Biochemist: One tyrosine catches my eye on this target, the zinc-binding domain-containing protein from Novosphingobium. It sits in a loop, and several residues of the starting nanobody crowd around it. Here are the two chains, each numbered sequentially as shown.
Target: MARCADGLKIANSIFEAAAWSYSIRLTCKCGHTAVFDPHALWWLFERRGWNGSFVQAKRRFYCSECKKQRSWRFTAITLETCSDPPTISLPMPDEPVWKRAINRFRG
Starting nanobody: QVQLVESGGGLVQSGDSLRLSCTASGRSIKDYIMGWYRQAPGKRRELVADITTRGRTNYADSVKGRFTISRDNTKDTVYLQMNSLKPEDTAVYYCNAELDFVRLDYWGKGTQVTVSS

Modelled complex:
Amino acid sequence: MARCADGLKIANSIFEAAAWSYSIRLTCKCGHTAVFDPHALWWLFERRGWNGSFVQAKRRFYCSECKKQRSWRFTAITLETCSDPPTISLPMPDEPVWKRAINRFRG
Amino acid sequence: QVQLVESGGGLVQSGDSLRLSCTASGRSIKDYIMGWYRQAPGKRRELVADITTRGRTNYADSVKGRFTISRDNTKDTVYLQMNSLKPEDTAVYYCNAELDFVRLDYWGKGTQVTVSS
Repeated sequence: MARCADGLKIANSIFEAAAWSYSIRLTCKCGHTAVFDPHALWWLFERRGWNGSFVQAKRRFYCSECKKQRSWRFTAITLETCSDPPTISLPMPDEPVWKRAINRFRG
Repeated sequence: QVQLVESGGGLVQSGDSLRLSCTASGRSIKDYIMGWYRQAPGKRRELVADITTRGRTNYADSVKGRFTISRDNTKDTVYLQMNSLKPEDTAVYYCNAELDFVRLDYWGKGTQVTVSS
């Protein structure tokens, strides 16, 4: 169960963001940004077998603008939750896949 | 899923021009970095040109000034205009789409370009 602060649920992972329907904003140090649907991002990480905690997840992203300019793999990407609608599209999980995951979390 | 289909390859003579097209289906290309790669027999696949979601272009040194990449997001198509072709440009050319921020990419099956002397 995620921690709360001042009555607000604090998401520390992509799954928790999806469980509470928080969008996820990725921001590069260079200012390039995108907002993801949390369920779609969760599904990507599930399919890849990646750890979805925000601490570990940020290592899986790169900024296309920085990569093309400097050709380095590692970028300074931050992840944060937000209420903004997604700006970039990923495949969504099927409803039964998501329902099974959320039911185990809540049950 | 993004499916990519290249077209426009063929046999041309040195000095000729050729325009490759790559059309995507399944998803809009607006969120994808689009690229052209090529592979000659016995060589590694190499980047020829790519274009970011914001339109920034990048070219291999061997093609700068001769090739131009462009995109038309309304048609989900990326183009490679190849001018002043040389026999060294002979290769199979592959289209690539890579989603911004994540390493989720798709490849076309390729189109042959052959440049004779």

Structural biologist: That tyrosine is the target's Y62. Around it lie a greasy pocket, formed by residues such as L26, A34, F36 and I77, and a strongly basic surface that includes R47, R48, R60 and K67. The nanobody's CDR3 covers much of this, with F101 in the pocket. One caution: every structure and every binding outcome we discuss is computed, not measured.

Biochemist: Then the starting nanobody is the current lead. The first candidate carries T52Y in CDR2 plus V102I and L104I in CDR3. How does it fare?

Structural biologist: It underperforms the current lead in silico, so the lead stays. In the lead, T52 hydrogen-bonds to the target's E65, V102 rests against F36, L44 and F61, and L104 only grazes R48, L90 and P91. The model gives no trustworthy placement for the new side chains, so the contacts can't say which replacement hurts.

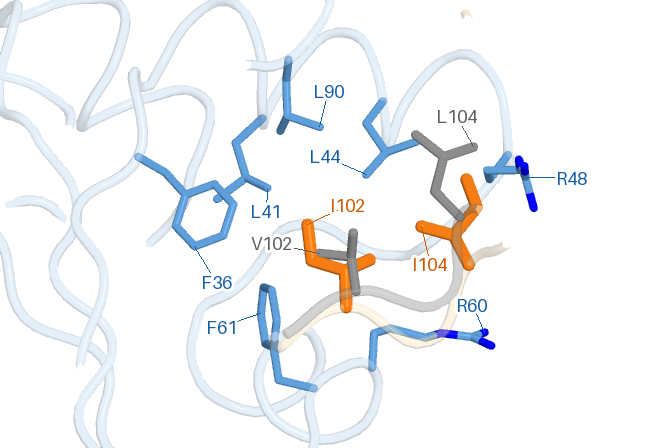
Close-up of V102I and L104I, with old side chains gray, new ones orange and target residues, including F36, L44 and R48, blue. Throughout, dashed lines are the polar contacts of just the one model drawn; a bond that most other predictions lack is treated as absent in the text.

Biochemist: What about T52W alone, again in CDR2?

Structural biologist: By the model, this candidate is far less likely to bind, and T52 stays. The threonine touches and hydrogen-bonds to the target's E65; the tryptophan has no reliable pose. Since nothing else changes, the replacement itself carries the blame, probably because so large a side chain fits poorly where a small one sat.

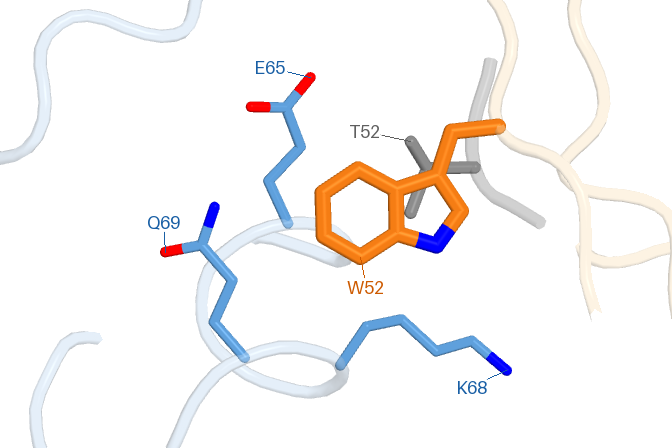
Close-up of T52W beside the target's E65, K68 and Q69.

Biochemist: Next is D31F+R56T+E98F+R103W, spread over all three CDRs.

Structural biologist: A large drop: the candidate is much less likely to bind, by the model, and none of it is kept. In the lead, D31 lies against the target's I88, R56 forms a salt bridge with E65, E98 hydrogen-bonds to Y62, and R103 touches Y62 while its backbone hydrogen-bonds to R48. No replacement is placed reliably, and with four at once the cause can't be assigned.

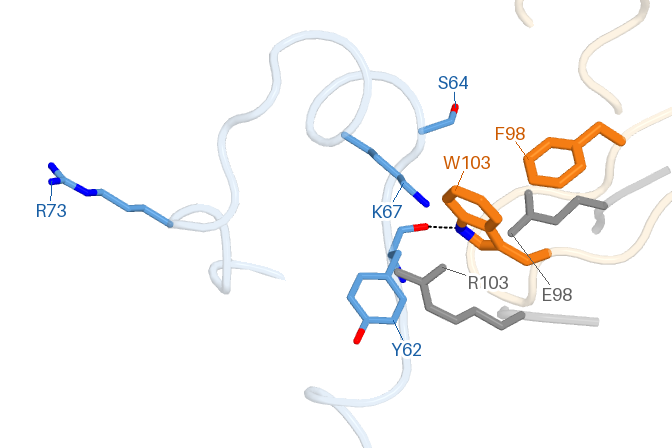
Close-up of R103W and E98F near the target's Y62, S64, K67 and R73.

Biochemist: And R103K by itself, in CDR3?

Structural biologist: In silico it performs about the same as the current lead, so R103 remains for now. The backbone hydrogen bond to the target's R48 survives, while the side chain moves its contact from Y62 to W72. Keeping the positive charge may be why so little changes.

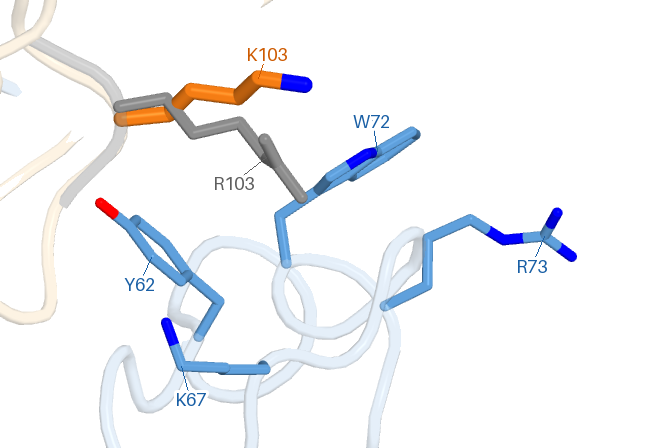
Close-up of R103K with the target's Y62, K67, W72 and R73.

Biochemist: Now R103K returns with company: D31N in CDR1 and E98L in CDR3.

Structural biologist: This candidate far outperforms the lead in silico and replaces it, so N31, L98 and K103 are carried forward. N31 still meets the target's I88. E98 had hydrogen-bonded to Y62; L98 instead lies against Y62, K67 and W72. K103's side chain now hydrogen-bonds to the backbone of R59, its backbone pairs with that of R60, and it also touches F61, Y62 and W72. T52 loses its contact with E65, evidently at no overall cost. R103K alone changed little, so the gain needs D31N, E98L or the combination. Leucine plausibly suits the aromatic surface better than a charged glutamate.

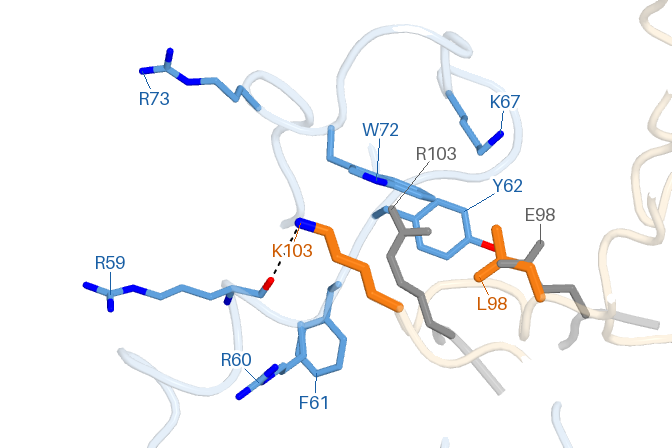
Close-up of R103K and E98L with the target's R59, R60, Y62, K67 and W72.

Biochemist: On that new lead, try I33T in CDR1 with F101N and K103L in CDR3.

Structural biologist: Much less likely to bind, by the model; the lead keeps I33, F101 and K103. I33 had touched the target's S64, and T33 holds nothing steadily. F101 had filled the pocket of L26, T33, A34, F36 and I77; N101 trades that for hydrogen bonds to H32 and S64. L103 keeps the backbone pairing with R60 but loses the side-chain bond to R59's backbone. The whole pose shifts. A polar side chain probably suits a greasy pocket badly, though the three replacements aren't separated.

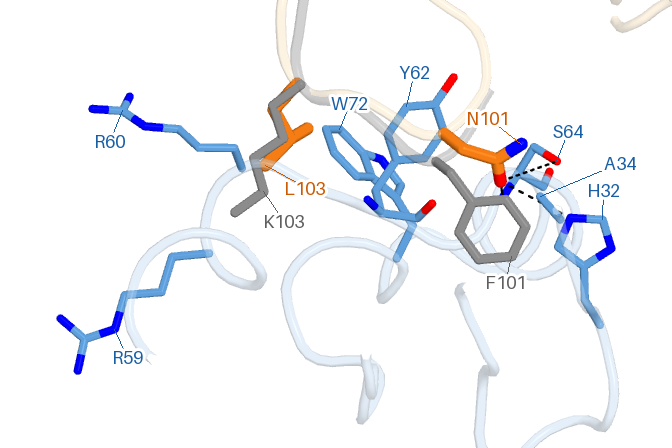
Close-up of F101N and K103L with the target's H32, A34, R59, R60 and S64.

Biochemist: What if the CDR1 and CDR2 loops change instead, with N31T+D50S+R54S+N58L?

Structural biologist: The candidate underperforms in silico, and the lead is unchanged. T31 still meets the target's I88, and position 58 touches nothing steadily either way. R54's contact with E65 becomes a hydrogen bond from S54. D50, however, forms a salt bridge with K67, and S50 has no steady contact. Losing that charge pair may contribute, but the group can't prove it.

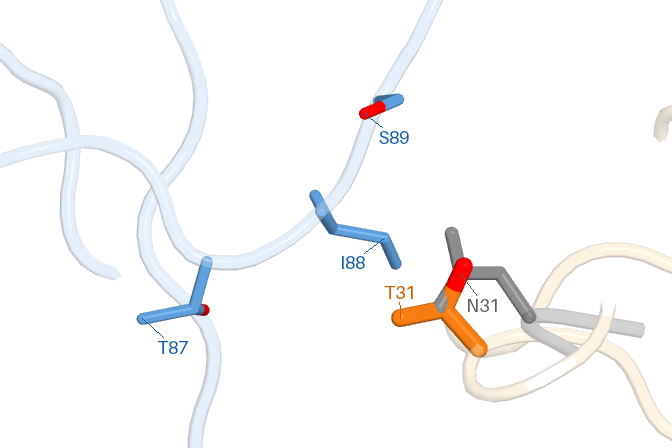
Close-up of N31T with the target's T87, I88 and S89.

Biochemist: Then a bulky set: R27F+N31F in CDR1 and L98Y+D100W in CDR3.

Structural biologist: By the model, binding becomes far less likely, and none of these is adopted. The lead has R27 against the target's P91, N31 against I88, L98 over Y62, K67 and W72, and D100 hydrogen-bonded to H32 and S64. The aromatic versions have no dependable pose, so the contacts leave the drop unexplained.

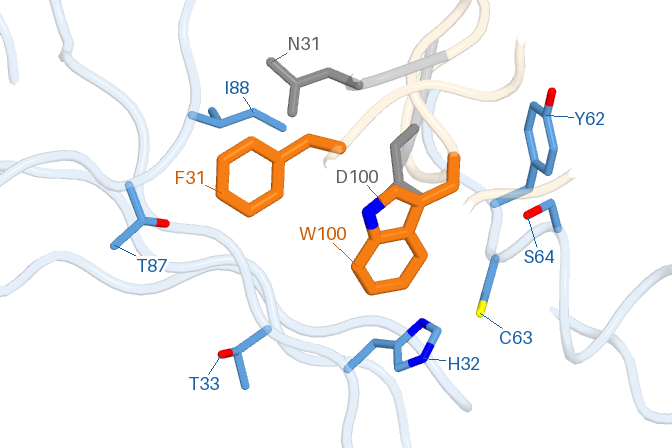
Close-up of D100W and N31F with the target's H32, Y62, S64 and I88.

Biochemist: How about R27T+I33M in CDR1, with F101M in the pocket?

Structural biologist: It's roughly level with the current lead in silico, so the lead stays put. T27 loses the target's P91, while M33 still meets S64. M101 keeps L26, H32, T33, A34 and I77, gives up F36, and retains the backbone pairing with Y62. T52 regains E65. Methionine is also large and hydrophobic, which may be why the pocket tolerates it.

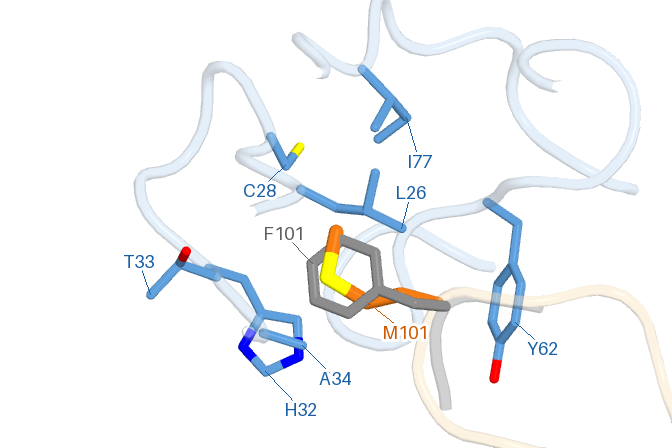
Close-up of F101M in the pocket with the target's L26, H32, A34 and I77.

Biochemist: And R54L in CDR2 with V102Y and K103I in CDR3?

Structural biologist: This one falls far behind the lead in silico and is dropped. R54 had leaned on the target's E65, V102 on F36, W50 and F61, and K103 had held R59 and R60 through hydrogen bonds. The replacements can't be placed with any certainty. Isoleucine can't supply K103's charge, which may matter, but nothing here isolates it.

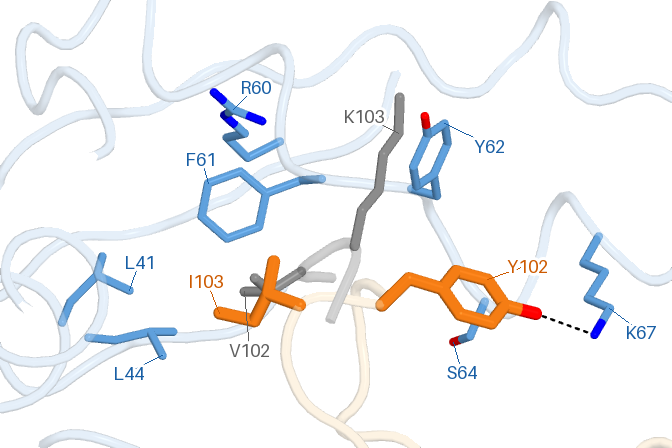
Close-up of K103I and V102Y with the target's L44, R60, F61 and Y62.

Biochemist: Next, N31S+R56Y+L98M+D100N, touching every CDR.

Structural biologist: Less likely to bind, by the model, so all four are left out. S31 only skims the target's T87 and I88. Y56 loses R56's salt bridge with E65 and rests on Q69. M98 leaves Y62, K67 and W72 for a slight brush with S64 and K68. N100 gives up H32 and hydrogen-bonds to the backbones of S64 and E65. The pose shifts too, so the loss has no single owner.

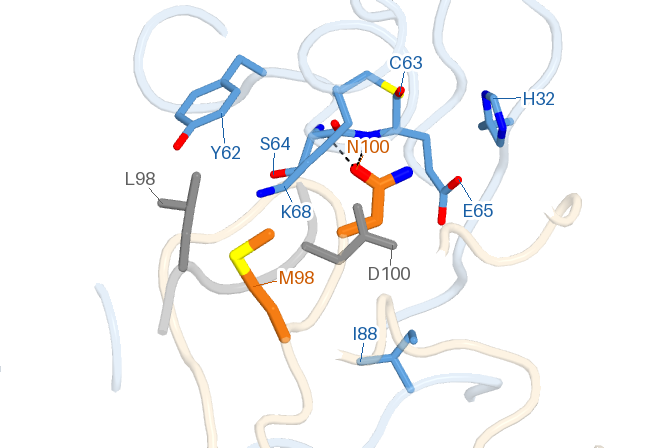
Close-up of D100N and L98M with the target's H32, Y62, S64, E65 and K68.

Biochemist: What does R27D+I33Q+L99E+D100E do?

Structural biologist: It far underperforms in silico, and the lead holds. R27 had touched the target's P91, I33 S64, and L99 L90, with L99's backbone also hydrogen-bonded to Y62. D100 had bonded to H32 and S64. No new side chain has a reliable position. A charged glutamate at 99 probably sits poorly against L90, but it can't be singled out.

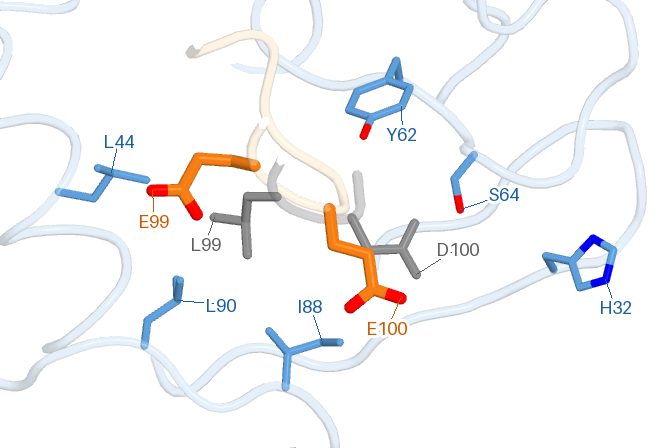
Close-up of D100E and L99E with the target's H32, L44, S64 and L90.

Biochemist: Let me isolate one position: D100N only.

Structural biologist: By the model, binding is far less likely, so D100 stays. The aspartate hydrogen-bonds to the target's H32 and S64. The asparagine meets C63 and bonds to S64's backbone, while the pose shifts and L98 loses Y62. The two side chains are almost the same size, so the missing negative charge is the likely reason.

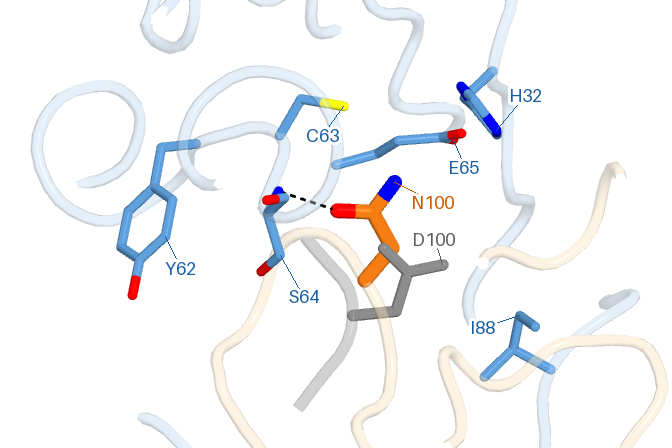
Close-up of D100N with the target's H32, C63, S64 and E65.

Biochemist: Now T52N+R54M+N58R in CDR2, plus F101V in CDR3.

Structural biologist: The candidate is less likely to bind, by the model, and isn't carried forward. There is a new contact: R58 hydrogen-bonds to the backbone of the target's R70 and lies against W72. But N52 merely brushes E65, M54 loses it, and V101 reaches only A34 and F36 in the pocket. Valine is probably too small to fill that space, though its share of the loss is unknown.

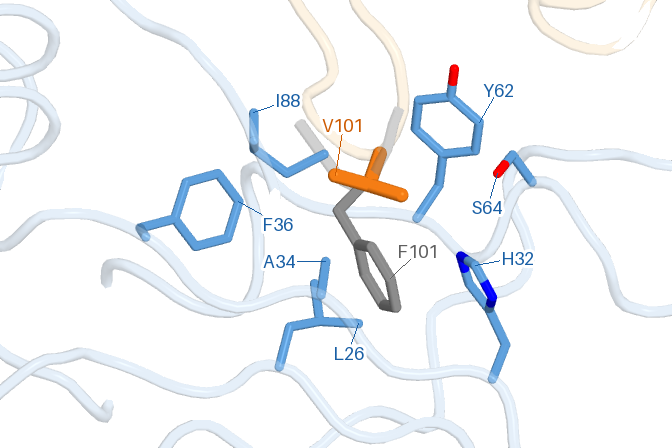
Close-up of F101V with the target's L26, H32, A34, F36 and I88.

Biochemist: And I33V+R54N+L99N+D100T?

Structural biologist: It lands far below the lead in silico, which is unchanged. I33 had met the target's S64, R54 E65, L99 L90, and D100 both H32 and S64. None of the replacements gets a dependable pose. D100T removes the same negative charge as D100N, which may be part of the trouble.

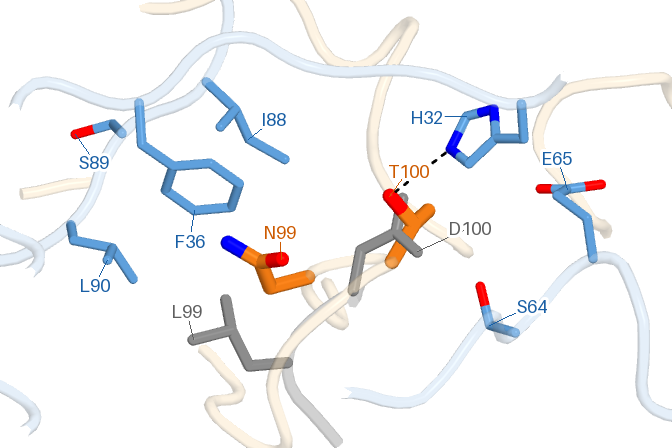
Close-up of D100T and L99N with the target's H32, S64, E65 and L90.

Biochemist: Back to the pocket, with F101W as the only replacement.

Structural biologist: It outperforms the lead in silico and becomes the new one, so W101 is carried forward. The tryptophan keeps every pocket contact the phenylalanine had, including the target's L26, A34, F36 and I77, and adds C63 and I88. The backbone pairing with Y62 remains. D100 loses H32 and R54 loses E65, yet the balance is favorable. The larger aromatic side chain probably fills the pocket better.

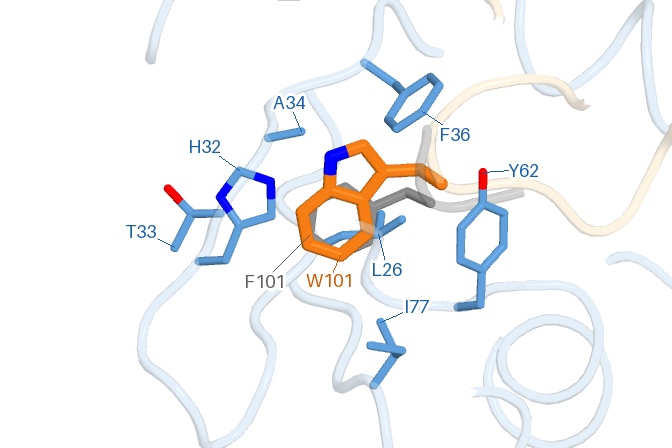
Close-up of F101W with the target's L26, H32, A34, F36 and I77.

Biochemist: On this lead, what of T57V in CDR2 with L98G, V102H and K103M in CDR3?

Structural biologist: Far less likely to bind, by the model; W101 stays and these go. T57 had only skimmed the target's K68. L98 had covered Y62 and K67, V102 had met F36, L44, W50 and F61, and K103 had hydrogen-bonded to the backbones of R59, R60 and R73. With no trustworthy new pose, the cause stays open, although glycine certainly has no side chain to cover Y62.

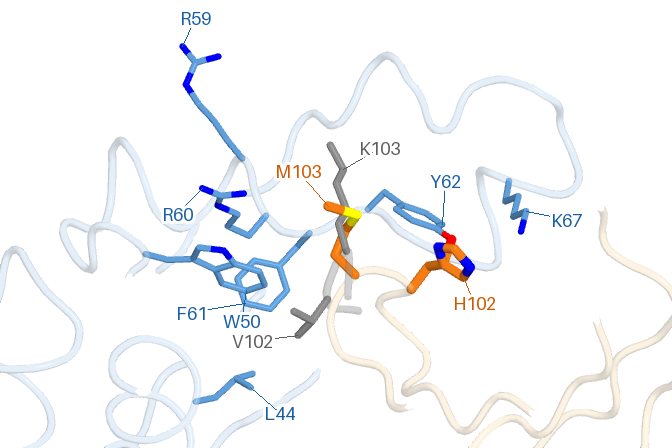
Close-up of K103M and V102H with the target's L44, W50, R59, R60 and F61.

Biochemist: And K30H+L98I+V102T+K103Y?

Structural biologist: Another steep fall in silico, so the lead is kept. H30 matters little by contact, grazing the target's T87 where K30 grazed S89. I98 merely skims Y62, T102 loses W50, and Y103 loses the hydrogen bonds to R59, R60 and R73. The pose shifts, and D50 loses its salt bridge with K67. Tyrosine can't replace lysine's charge, which may contribute.

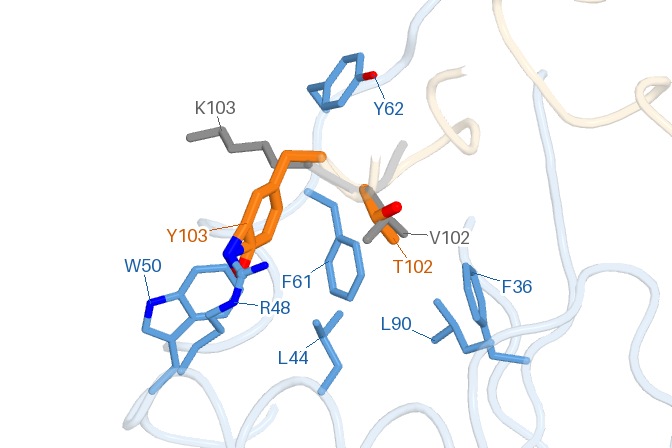
Close-up of K103Y and V102T, the old binder laid onto the new pose, with the target's F36, L44, R48, W50 and Y62.

Biochemist: Next comes R27E in CDR1, T53S in CDR2, and L104D+D105E in CDR3.

Structural biologist: This candidate is more likely to bind than the lead, by the model, and takes its place with all four replacements. R27 had sat close to the target's R47, like charge facing like; E27 forms salt bridges with R47 and R48. L104 had rested on R48; D104 adds a salt bridge there and touches W50. S53 touches nothing steadily, and E105 only grazes R73. Acidic side chains plausibly suit this basic patch, but the four aren't tested apart.

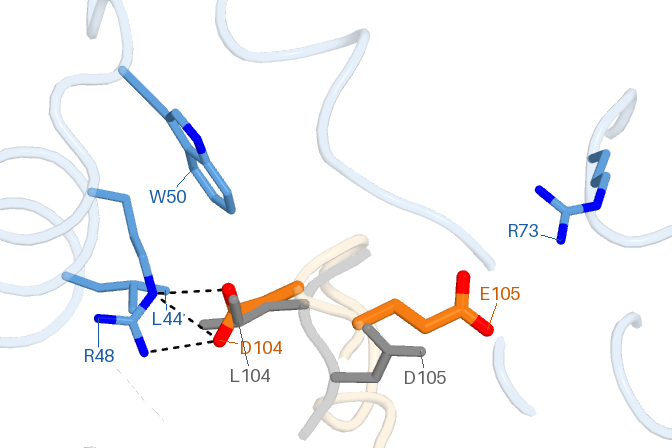
Close-up of L104D and D105E with the target's L44, R48, W50 and R73.

Biochemist: So where does the lead finish?

Structural biologist: It is the best of the series, far more likely to bind than the starting nanobody, by the model. It carries R27E, D31N, T53S, E98L, F101W, R103K, L104D and D105E.
Final nanobody: QVQLVESGGGLVQSGDSLRLSCTASGESIKNYIMGWYRQAPGKRRELVADITSRGRTNYADSVKGRFTISRDNTKDTVYLQMNSLKPEDTAVYYCNALLDWVKDEYWGKGTQVTVSS

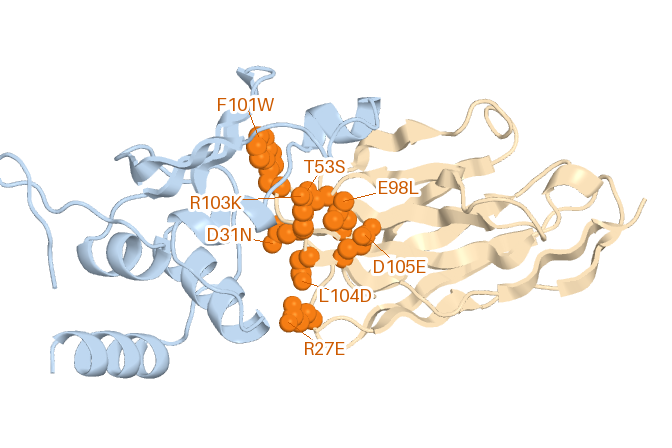
The whole final complex, target pale blue and binder pale orange, with the side chains that differ from the start as orange spheres.

Biochemist: What, then, does this target want from a binder?

Structural biologist: The predictions favor a CDR3 that fills the pocket and answers the basic surface around it. At 101 they favor a large hydrophobic side chain, tryptophan above phenylalanine; methionine holds level in a group, while asparagine and valine appear only in losing groups. At 100, keep aspartate: asparagine alone costs a lot, and no other replacement there appears in a winning candidate.

Biochemist: And the neighbors?

Structural biologist: Leucine at 98, over Y62 and K67, belongs to the best designs, and leucine at 99 and valine at 102 are worth keeping, though their alternatives were only tried in groups. At 103, lysine and arginine score alike when swapped alone, whereas uncharged side chains appear only in losing groups. Acids at 27 and 104 are favored opposite R47 and R48, with the credit still shared; R27D sits in a losing group, so an acid at 27 is no guarantee. Keep D50 for K67, with similar doubt. Above all, avoid tryptophan at 52, polar side chains in the pocket, and loss of the negative charge at 100.